# A nanobody against a YCII-related domain: a ranked series of mutations

A histidine at the end of a helix marked the binding site on the target, a YCII-related domain-containing protein from Actinomycetes. Alanines and leucines lay nearby, with charged residues farther out. All binding outcomes here are predictions, drawn from computed models of the target and binder together rather than from measurements.

Target sequence: MRFLVLLYEDERAWAGLDADGRAEVFRQHDAFSAAVAAHGCTIAGGEGLASVDAATTIRRHGDDVTVTDGPFAETAEQLGGFYLVDAPDLDVVSELVRLLPEYTIEIRPTIEV

Starting nanobody: EVQLVESGGGLVQPGGSLRLSCAASGRPLSDFLLAWYRQAPGKGRELVAGILLSGRASYADSVKGRFTISRDNAKNTLYLQMNSLRPEDTAVYYCAAYPIITPGSSKRSGGPRIYWGQGTLVTVSS

In silico complex, binder last:
Amino acid sequence: MRFLVLLYEDERAWAGLDADGRAEVFRQHDAFSAAVAAHGCTIAGGEGLASVDAATTIRRHGDDVTVTDGPFAETAEQLGGFYLVDAPDLDVVSELVRLLPEYTIEIRPTIEV
Amino acid sequence: EVQLVESGGGLVQPGGSLRLSCAASGRPLSDFLLAWYRQAPGKGRELVAGILLSGRASYADSVKGRFTISRDNAKNTLYLQMNSLRPEDTAVYYCAAYPIITPGSSKRSGGPRIYWGQGTLVTVSS
Repeated sequence: MRFLVLLYEDERAWAGLDADGRAEVFRQHDAFSAAVAAHGCTIAGGEGLASVDAATTIRRHGDDVTVTDGPFAETAEQLGGFYLVDAPDLDVVSELVRLLPEYTIEIRPTIEV
Repeated sequence: EVQLVESGGGLVQPGGSLRLSCAASGRPLSDFLLAWYRQAPGKGRELVAGILLSGRASYADSVKGRFTISRDNAKNTLYLQMNSLRPEDTAVYYCAAYPIITPGSSKRSGGPRIYWGQGTLVTVSS
């Protein structure tokens, strides 16, 4: 089964991390990746995202198109990255994500198309 | 903040059995996702088996059906039962612990995100 693991964070809380703080985040992600492999799962994909300041939002309603700078929603926590994980079920993924930094995490199974 | 000590390695003939132990001190094993790794001479470290908090286990293809990972939380010890041993199983075996982050007690402070034991040597030779 493939799961989309969405990582939300408050960019203000993390924007001021020094080199040591950034290194700790990387070590947590490395430990997550190693543990996924160690427990019979596979990372099928993943990326970290640029700041919401680099986002572009496009809305289309019939022939009307609106292009705005910034994210779709202005909330305290914004999407900062994701993983695609092949795992037996949600319970396994839920254990593995406990190795990641304290993100707000949304896990959703993907569909076959 | 956790110390891991492997034991139970030794010299064994092909087809024999060994049980490896990894005793943890300083923190309960329930704070960790756990695995066994091994490193043969001149090779990189490879995964052998993993066990989740729920007790669900996974195995490398090369050991599946011959090895069993387990843990005893009361004794704070991780185990690897190795049966039907082969010469290619010769390696230093390491236990690994991946600390989970718990609410209210998590720190961004340093320290390893994977804790390792010192290893125990298993030699399979006739």

Residues are numbered sequentially along each chain, not by an antibody scheme. In the starting model, that histidine, target His39, hydrogen-bonded to the backbone of the binder's CDR1 and CDR2 loops. CDR2 also met target Asp89, Val92 and Glu95, while CDR3 reached from Glu24 across Ala34 and Ala35 to Arg98 and Leu99. Each design was made from the best design so far and compared with it.

## Design 1: glycine 50 to proline, leucine 53 to threonine

This pair of CDR2 mutations was predicted to bind far worse than the start. Binder Gly50 had only grazed target Ala38 and His39, and the Leu53 backbone had hydrogen-bonded to target Glu95. The variant could not be placed reliably. Proline may have distorted the backbone, but neither mutation was tested alone.

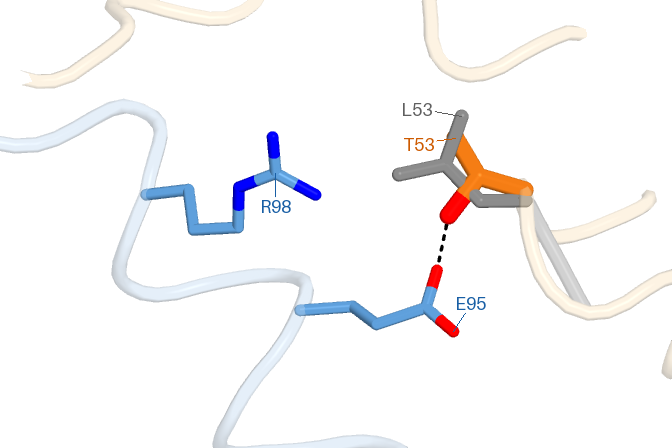
Leucine 53 to threonine near target Glu95 and Arg98, with the old side chain gray, the new one orange and target residues blue. The close-ups each come from a single predicted structure, whose polar contacts are dashed; only those that persist from model to model count as bonds in the text.

## Design 2: isoleucine 101 to proline

With proline at this CDR3 position, the nanobody was predicted to bind better, and it became the best design so far. Binder Ile101 had packed against target Leu99 and shared a backbone hydrogen bond with Arg98. Proline lost that bond, kept Leu99 and added target Gln28. Binder Leu53 also reached target Arg98, while binder Arg113 left target Arg27. The new packing may have outweighed the losses.

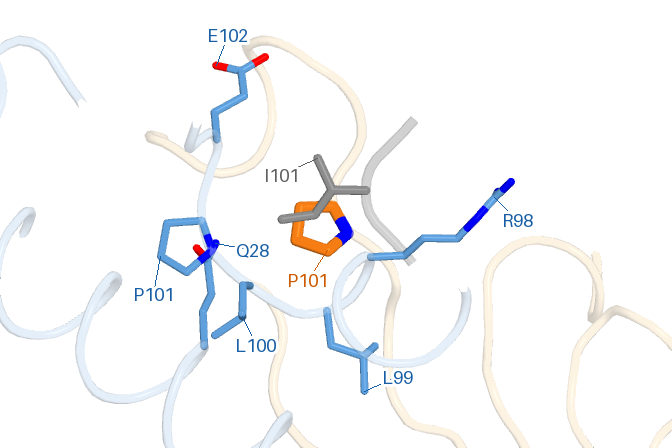
Isoleucine 101 to proline, with target Gln28, Arg98 and Leu99.

## Design 3: isoleucine 51 to leucine, proline 103 to arginine

Predicted binding was worse, and both mutations were dropped. In CDR2, residue 51 kept its backbone hydrogen bond to target His39. In CDR3, residue 103 still only brushed target Glu102. These contacts did not explain the decline.

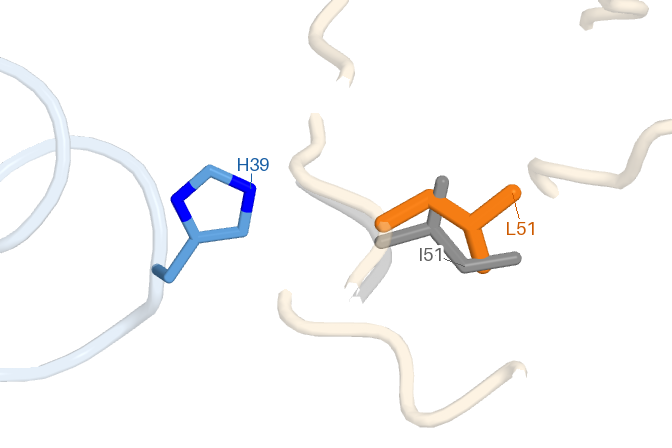
Isoleucine 51 to leucine beside target His39.

## Design 4: glycine 104 to arginine, isoleucine 114 to tryptophan

This CDR3 variant was predicted to bind far worse. The binder's Gly104 backbone had hydrogen-bonded to target Glu102, and Ile114 had scarcely reached target Ala34. No dependable complex emerged afterward. Both replacements added bulk, so crowding at either position was plausible.

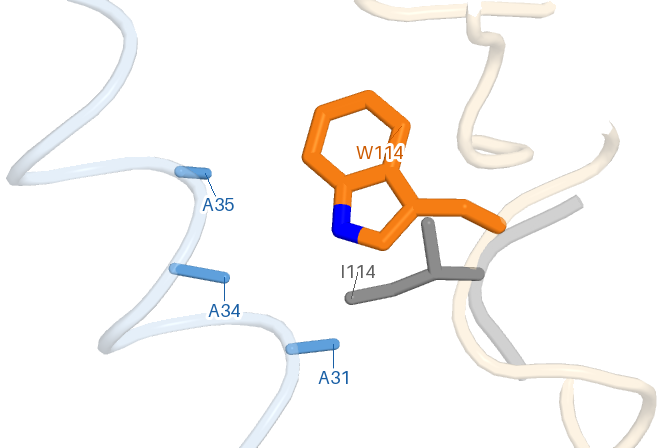
Isoleucine 114 to tryptophan near target Ala31, Ala34 and Ala35.

## Design 5: leucine 52 to lysine

Lysine alone at this CDR2 position made predicted binding far worse. Binder Leu52 had nestled among target His39, Val92 and Glu95, and the variant had no trustworthy placement. Although lysine can pair with glutamate, burying its charge in this partly nonpolar spot probably cost more than any pairing could return.

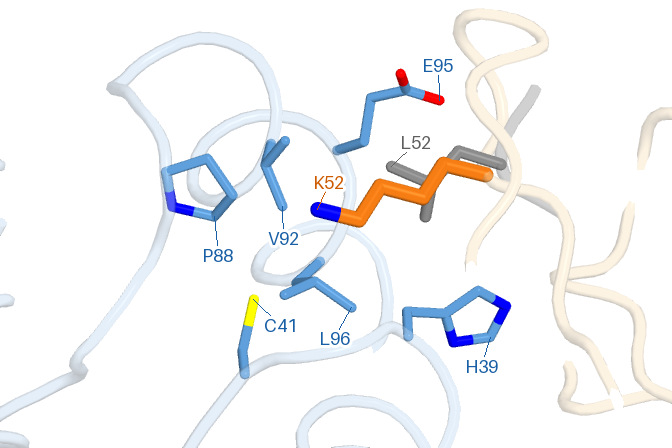
Leucine 52 to lysine, overlaid on the earlier pose, among target His39, Val92, Glu95 and Leu96.

## Design 6: tyrosine 98 to aspartate, serine 109 to asparagine

The design with these CDR3 mutations was predicted to bind far worse. Binder Tyr98 had covered target Ala34, Ala35, Ala38, His39 and Leu99, of which aspartate retained only Leu99. Binder Leu34 and Ile51 lost their backbone bonds to target His39, while residue 109 stayed marginal near target Asp20. A short, charged side chain on a nonpolar helix face seemed the likelier cause, though it was not isolated.

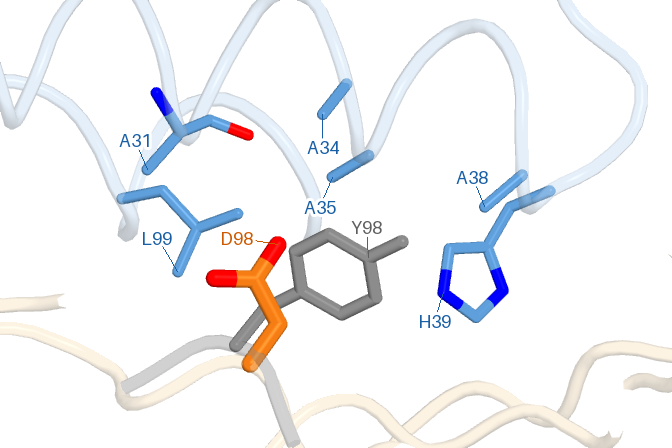
Tyrosine 98 to aspartate, with target Ala34, Ala35, Ala38, His39 and Leu99.

## Design 7: glycine 50 to glutamine

On its own, this CDR2 mutation gave far worse predicted binding. Binder Gly50 had lain just within reach of target Ala38 and His39, and with glutamine the model found no convincing arrangement. Glycine's sparse contacts may have concealed a tight space with little room for a side chain.

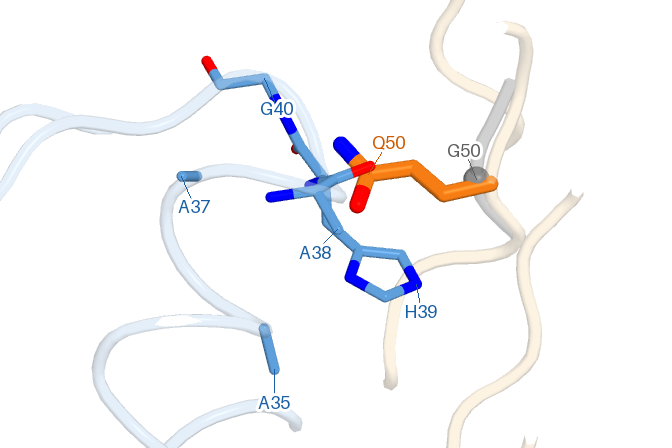
Glycine 50 to glutamine, overlaid on the earlier pose, beside target Ala38, His39 and Gly40.

## Design 8: tyrosine 98 to glutamate, serine 106 to aspartate

With these acidic residues in CDR3, the nanobody was predicted to bind far worse. Glutamate, though longer than aspartate, also kept only target Leu99 from the tyrosine's contacts, and binder Leu34 lost its bond to target His39. Binder Ser106 had skimmed target Glu24 and Gln28, whereas Asp106 made no lasting contact. Uncovering the alanines again offered a plausible explanation.

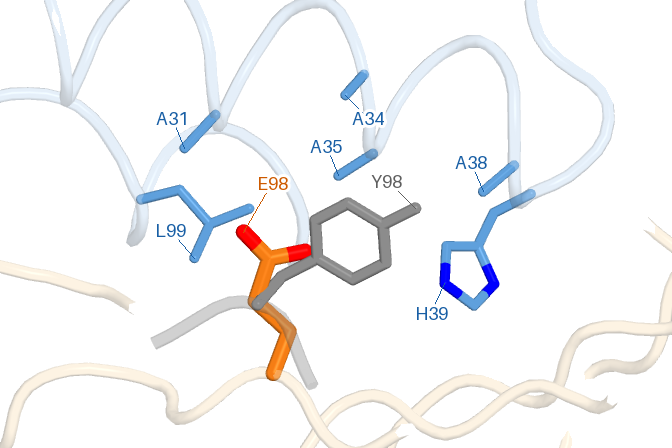
Tyrosine 98 to glutamate, with target Ala34, Ala35, Ala38, His39 and Leu99.

## Design 9: leucine 52 to lysine, glycine 104 to tyrosine

Far worse binding was predicted for this combination. Binder Leu52 had packed beside target His39, and Gly104 had bonded to target Glu102, but the new complex was too uncertain to interpret. Since the lysine had been damaging alone, the result said little about tyrosine in CDR3.

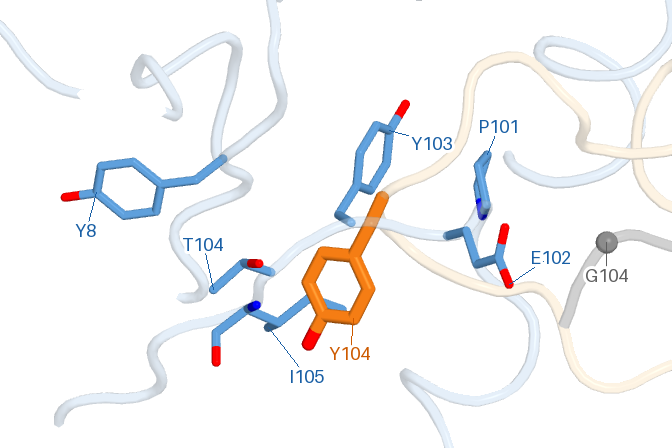
Glycine 104 to tyrosine, overlaid on the earlier pose, near target Tyr8, Glu102 and Tyr103.

## Design 10: glycine 110 to leucine, proline 112 to leucine

These CDR3 leucines were predicted to make binding worse. Both original residues had lightly touched target Arg27. Binder Leu112 gained packing and a backbone hydrogen bond with target Glu24, which Leu110 only grazed. However, binder Leu53 left target Arg98, and binder Pro101 left target Gln28. Replacing glycine and proline may have reshaped the loop at a cost exceeding the local gain.

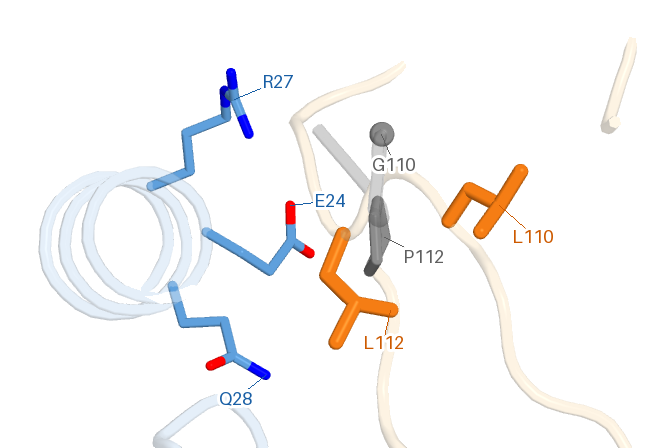
Proline 112 to leucine and glycine 110 to leucine, with target Glu24, Arg27 and Gln28.

## Design 11: glycine 50 to tyrosine, proline 103 to valine

The variant was predicted to bind far worse. Binder Gly50 had made faint contact with target Ala38 and His39, as had Pro103 with target Glu102, and no credible pose remained. A large ring at position 50 fitted the crowding explanation, although valine's share was unknown.

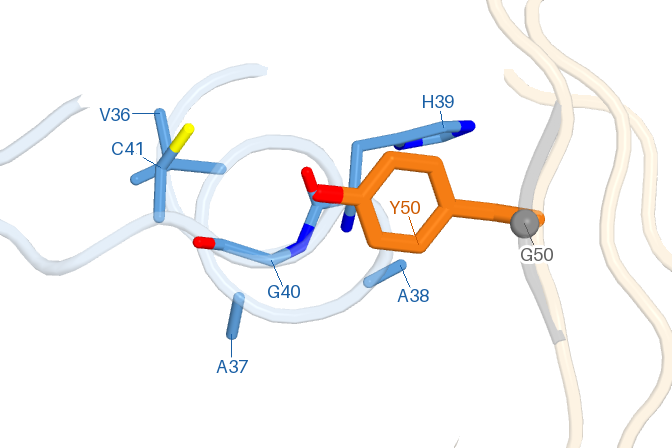
Glycine 50 to tyrosine, overlaid on the earlier pose, beside target Ala38, His39 and Gly40.

## Design 12: glycine 50 to glutamine, glycine 110 to glutamate

Predicted binding was again far worse. Binder Gly110 had sat at the fringe of target Glu24 and Arg27, and the variant's contacts could not be assigned. Glutamine at position 50 had already caused a large decline alone, and the glutamate did not rescue it.

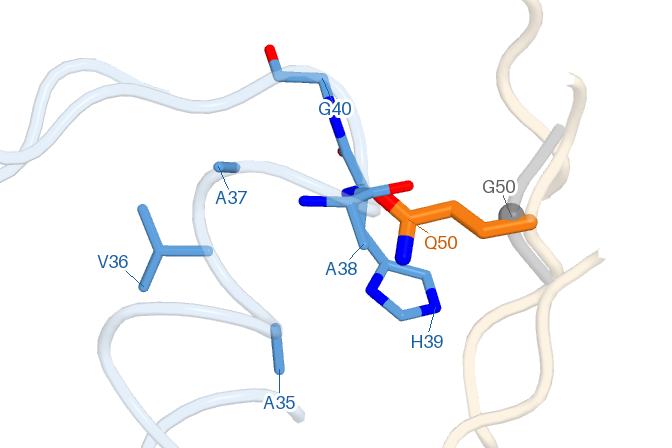
Glycine 50 to glutamine, overlaid on the earlier pose, along target Ala35 through Gly40.

## Design 13: serine 54 to asparagine, isoleucine 100 to tyrosine

This design was predicted to bind far worse. In CDR2, Ser54 had hydrogen-bonded to target Glu95 through both backbone and side chain. Asparagine packed there and kept a side-chain bond, but lost the backbone bond. In CDR3, Tyr100 met target Arg98 and Leu99 as isoleucine had. Binder Tyr98 slipped off target His39, and Leu53 off target Arg98. These modest shifts only partly explained so large a decline.

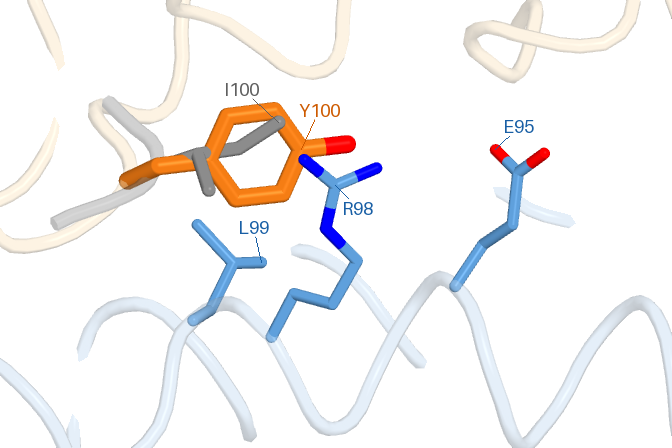
Isoleucine 100 to tyrosine near target Glu95, Arg98 and Leu99.

## Design 14: leucine 33 to glutamine, serine 106 to phenylalanine

Worse binding was predicted for this pair. In CDR1, Leu33 had rested on target Leu96 and Leu99, and glutamine traded Leu96 for a hydrogen bond to the target's Glu95 backbone. In CDR3, Phe106 replaced a peripheral serine and reached target Leu17, Val25 and Pro101. That added packing may not have offset placing a polar group against leucine.

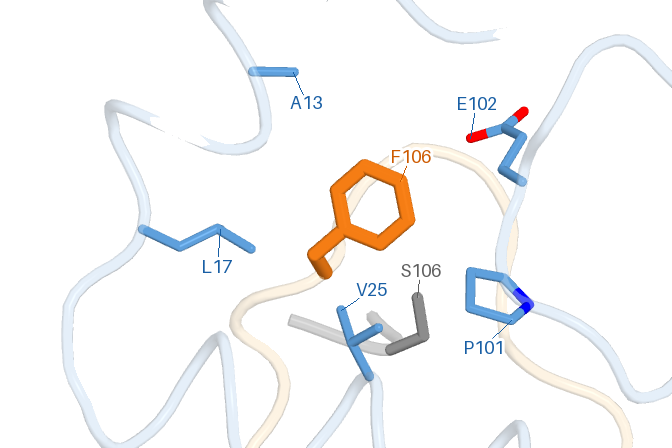
Serine 106 to phenylalanine, with the old binder overlaid on the new pose, near target Leu17, Val25 and Pro101.

## Design 15: serine 58 to asparagine, proline 99 to leucine

This variant was predicted to bind better, and it replaced design 2 as the best design so far. In CDR2, Ser58 had leaned on target His39. Asparagine kept that contact, added Gly40 and hydrogen-bonded to the target's Ala38 backbone. CDR3 residue 99 hardly touched target Leu99 before or after. Binder Leu33 gained target His39, and binder Arg113 gained a salt bridge to target Glu24 and packing on Gln28, though binder Leu53 and Pro101 lost some packing. Either asparagine's fit or a loop freed from proline could have helped.

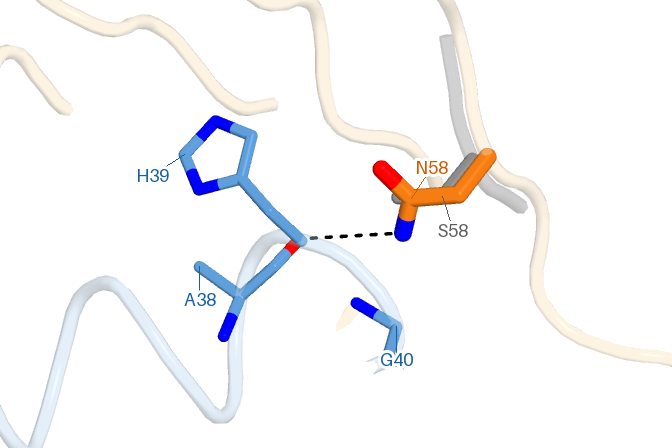
Serine 58 to asparagine beside target Ala38, His39 and Gly40.

## Design 16: alanine 35 to methionine, tyrosine 98 to valine

Against design 15, predicted binding was far worse. In CDR1, methionine packed against target Ala38 and His39, where alanine had made little contact. Binder Val98, however, retained only target Leu99, and binder Leu34 and Ile51 lost their bonds to target His39. Valine is nonpolar, which suggested that position 98 needed reach as well as a lack of charge.

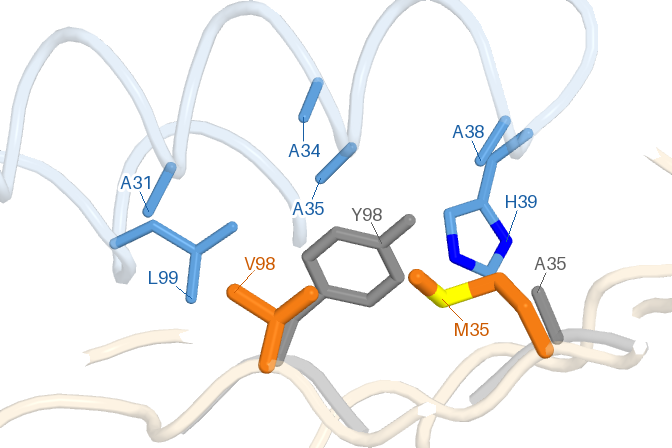
Tyrosine 98 to valine and alanine 35 to methionine, with target Ala34, Ala38, His39 and Leu99.

## Design 17: proline 101 to valine, proline 103 to glutamate

With these CDR3 prolines replaced, the nanobody was predicted to bind better, and both mutations were carried forward. Binder Pro101 had by now packed only on target Leu99. Valine added target Gln28 and restored the backbone bond to Arg98, plausibly because it has the amide hydrogen that proline lacks. Binder Leu53 also regained target Arg98. Binder Glu103 remained marginal at target Glu102, but a contribution could not be excluded.

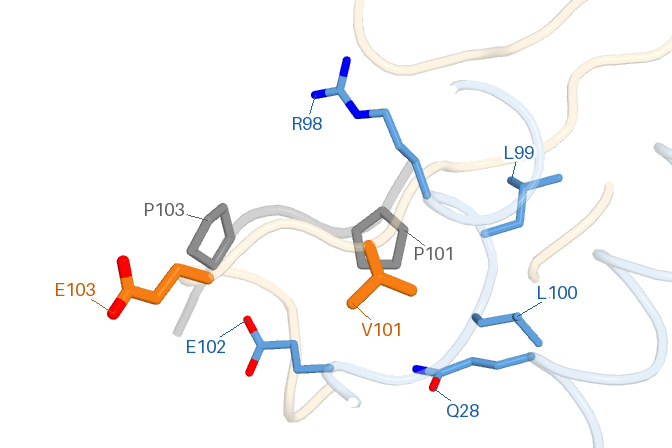
Proline 101 to valine and proline 103 to glutamate, with target Gln28, Arg98, Leu99 and Glu102.

## Design 18: asparagine 58 to serine, arginine 113 to threonine

This design was predicted to bind worse than design 17. Binder Ser58 hydrogen-bonded to the backbone of target Ala38 and Gly40 but lacked asparagine's packing on Gly40. In CDR3, Thr113 stayed against target Arg27 and Gln28, exchanging the Glu24 salt bridge for a bond to the Arg27 backbone. The lost charge pair may have mattered, as may the reversion at position 58.

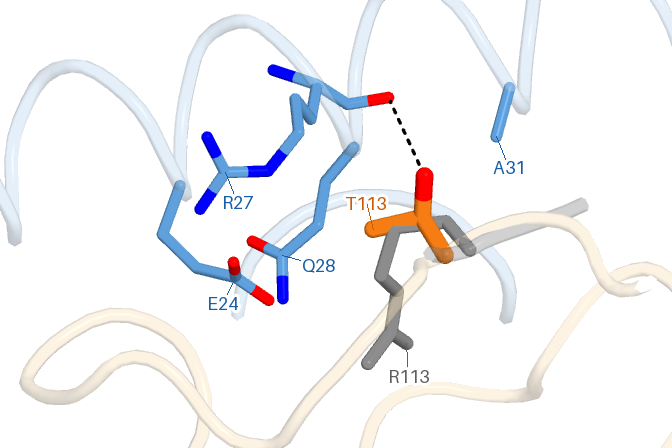
Arginine 113 to threonine near target Glu24, Arg27 and Gln28.

## Design 19: leucine 34 to histidine, tyrosine 98 to histidine

Histidines at these CDR1 and CDR3 positions made predicted binding worse and were not kept. Binder His98 still covered target Ala34, Ala35 and Leu99 but missed Ala38 and His39. Binder residues 34 and 51 lost their backbone bonds to target His39. Partial coverage by a smaller ring might explain why the decline was milder than with other replacements of Tyr98.

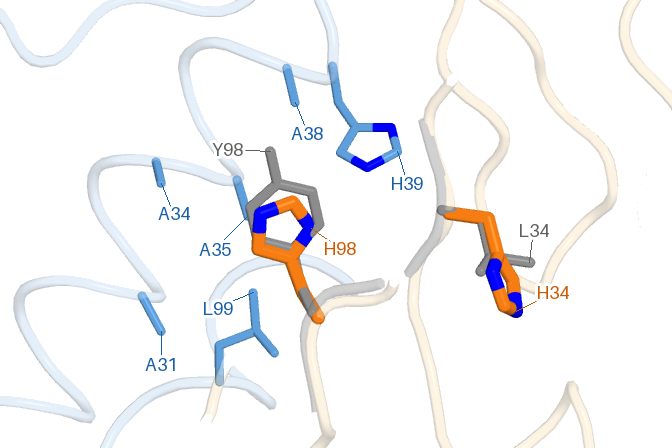
Tyrosine 98 to histidine and leucine 34 to histidine, with target Ala34, Ala35, His39 and Leu99.

## The best design overall

Design 17 ranked highest and was predicted to bind far better than the start, with a confidently modelled interface. Its net mutations were serine 58 to asparagine, proline 99 to leucine, isoleucine 101 to valine and proline 103 to glutamate.

Final nanobody: EVQLVESGGGLVQPGGSLRLSCAASGRPLSDFLLAWYRQAPGKGRELVAGILLSGRANYADSVKGRFTISRDNAKNTLYLQMNSLRPEDTAVYYCAAYLIVTEGSSKRSGGPRIYWGQGTLVTVSS

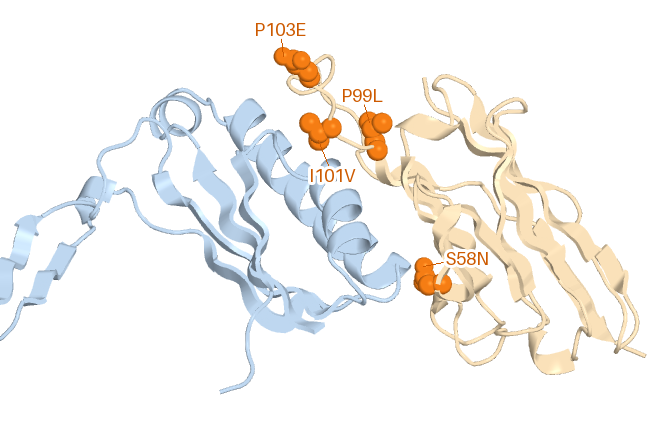
The final complex, with the target pale blue, the binder pale orange and side chains that differ from the start as orange spheres.

## What the predictions favored

The predictions favored a binder that surrounded target His39, with backbone hydrogen bonds from binder residues 34 and 51 and packing from Leu33, Leu52, Asn58 and Tyr98. Single mutations gave the clearest support for glycine at binder position 50 and nonpolar leucine at 52. Paired mutations consistently pointed to a large aromatic side chain at 98, spanning the target's alanines and Leu99.

Around this core, the favored binder placed Ser54 on target Glu95, and Arg56 and Arg113 opposite target Asp89 and Glu24. A compact nonpolar residue suited binder position 101, where valine combined packing with a backbone bond to target Arg98.

The predictions disfavored larger residues at binder position 50, lysine at 52, and short or acidic side chains at 98. Extra contacts at the rim did not improve predicted binding when existing packing was lost along with them.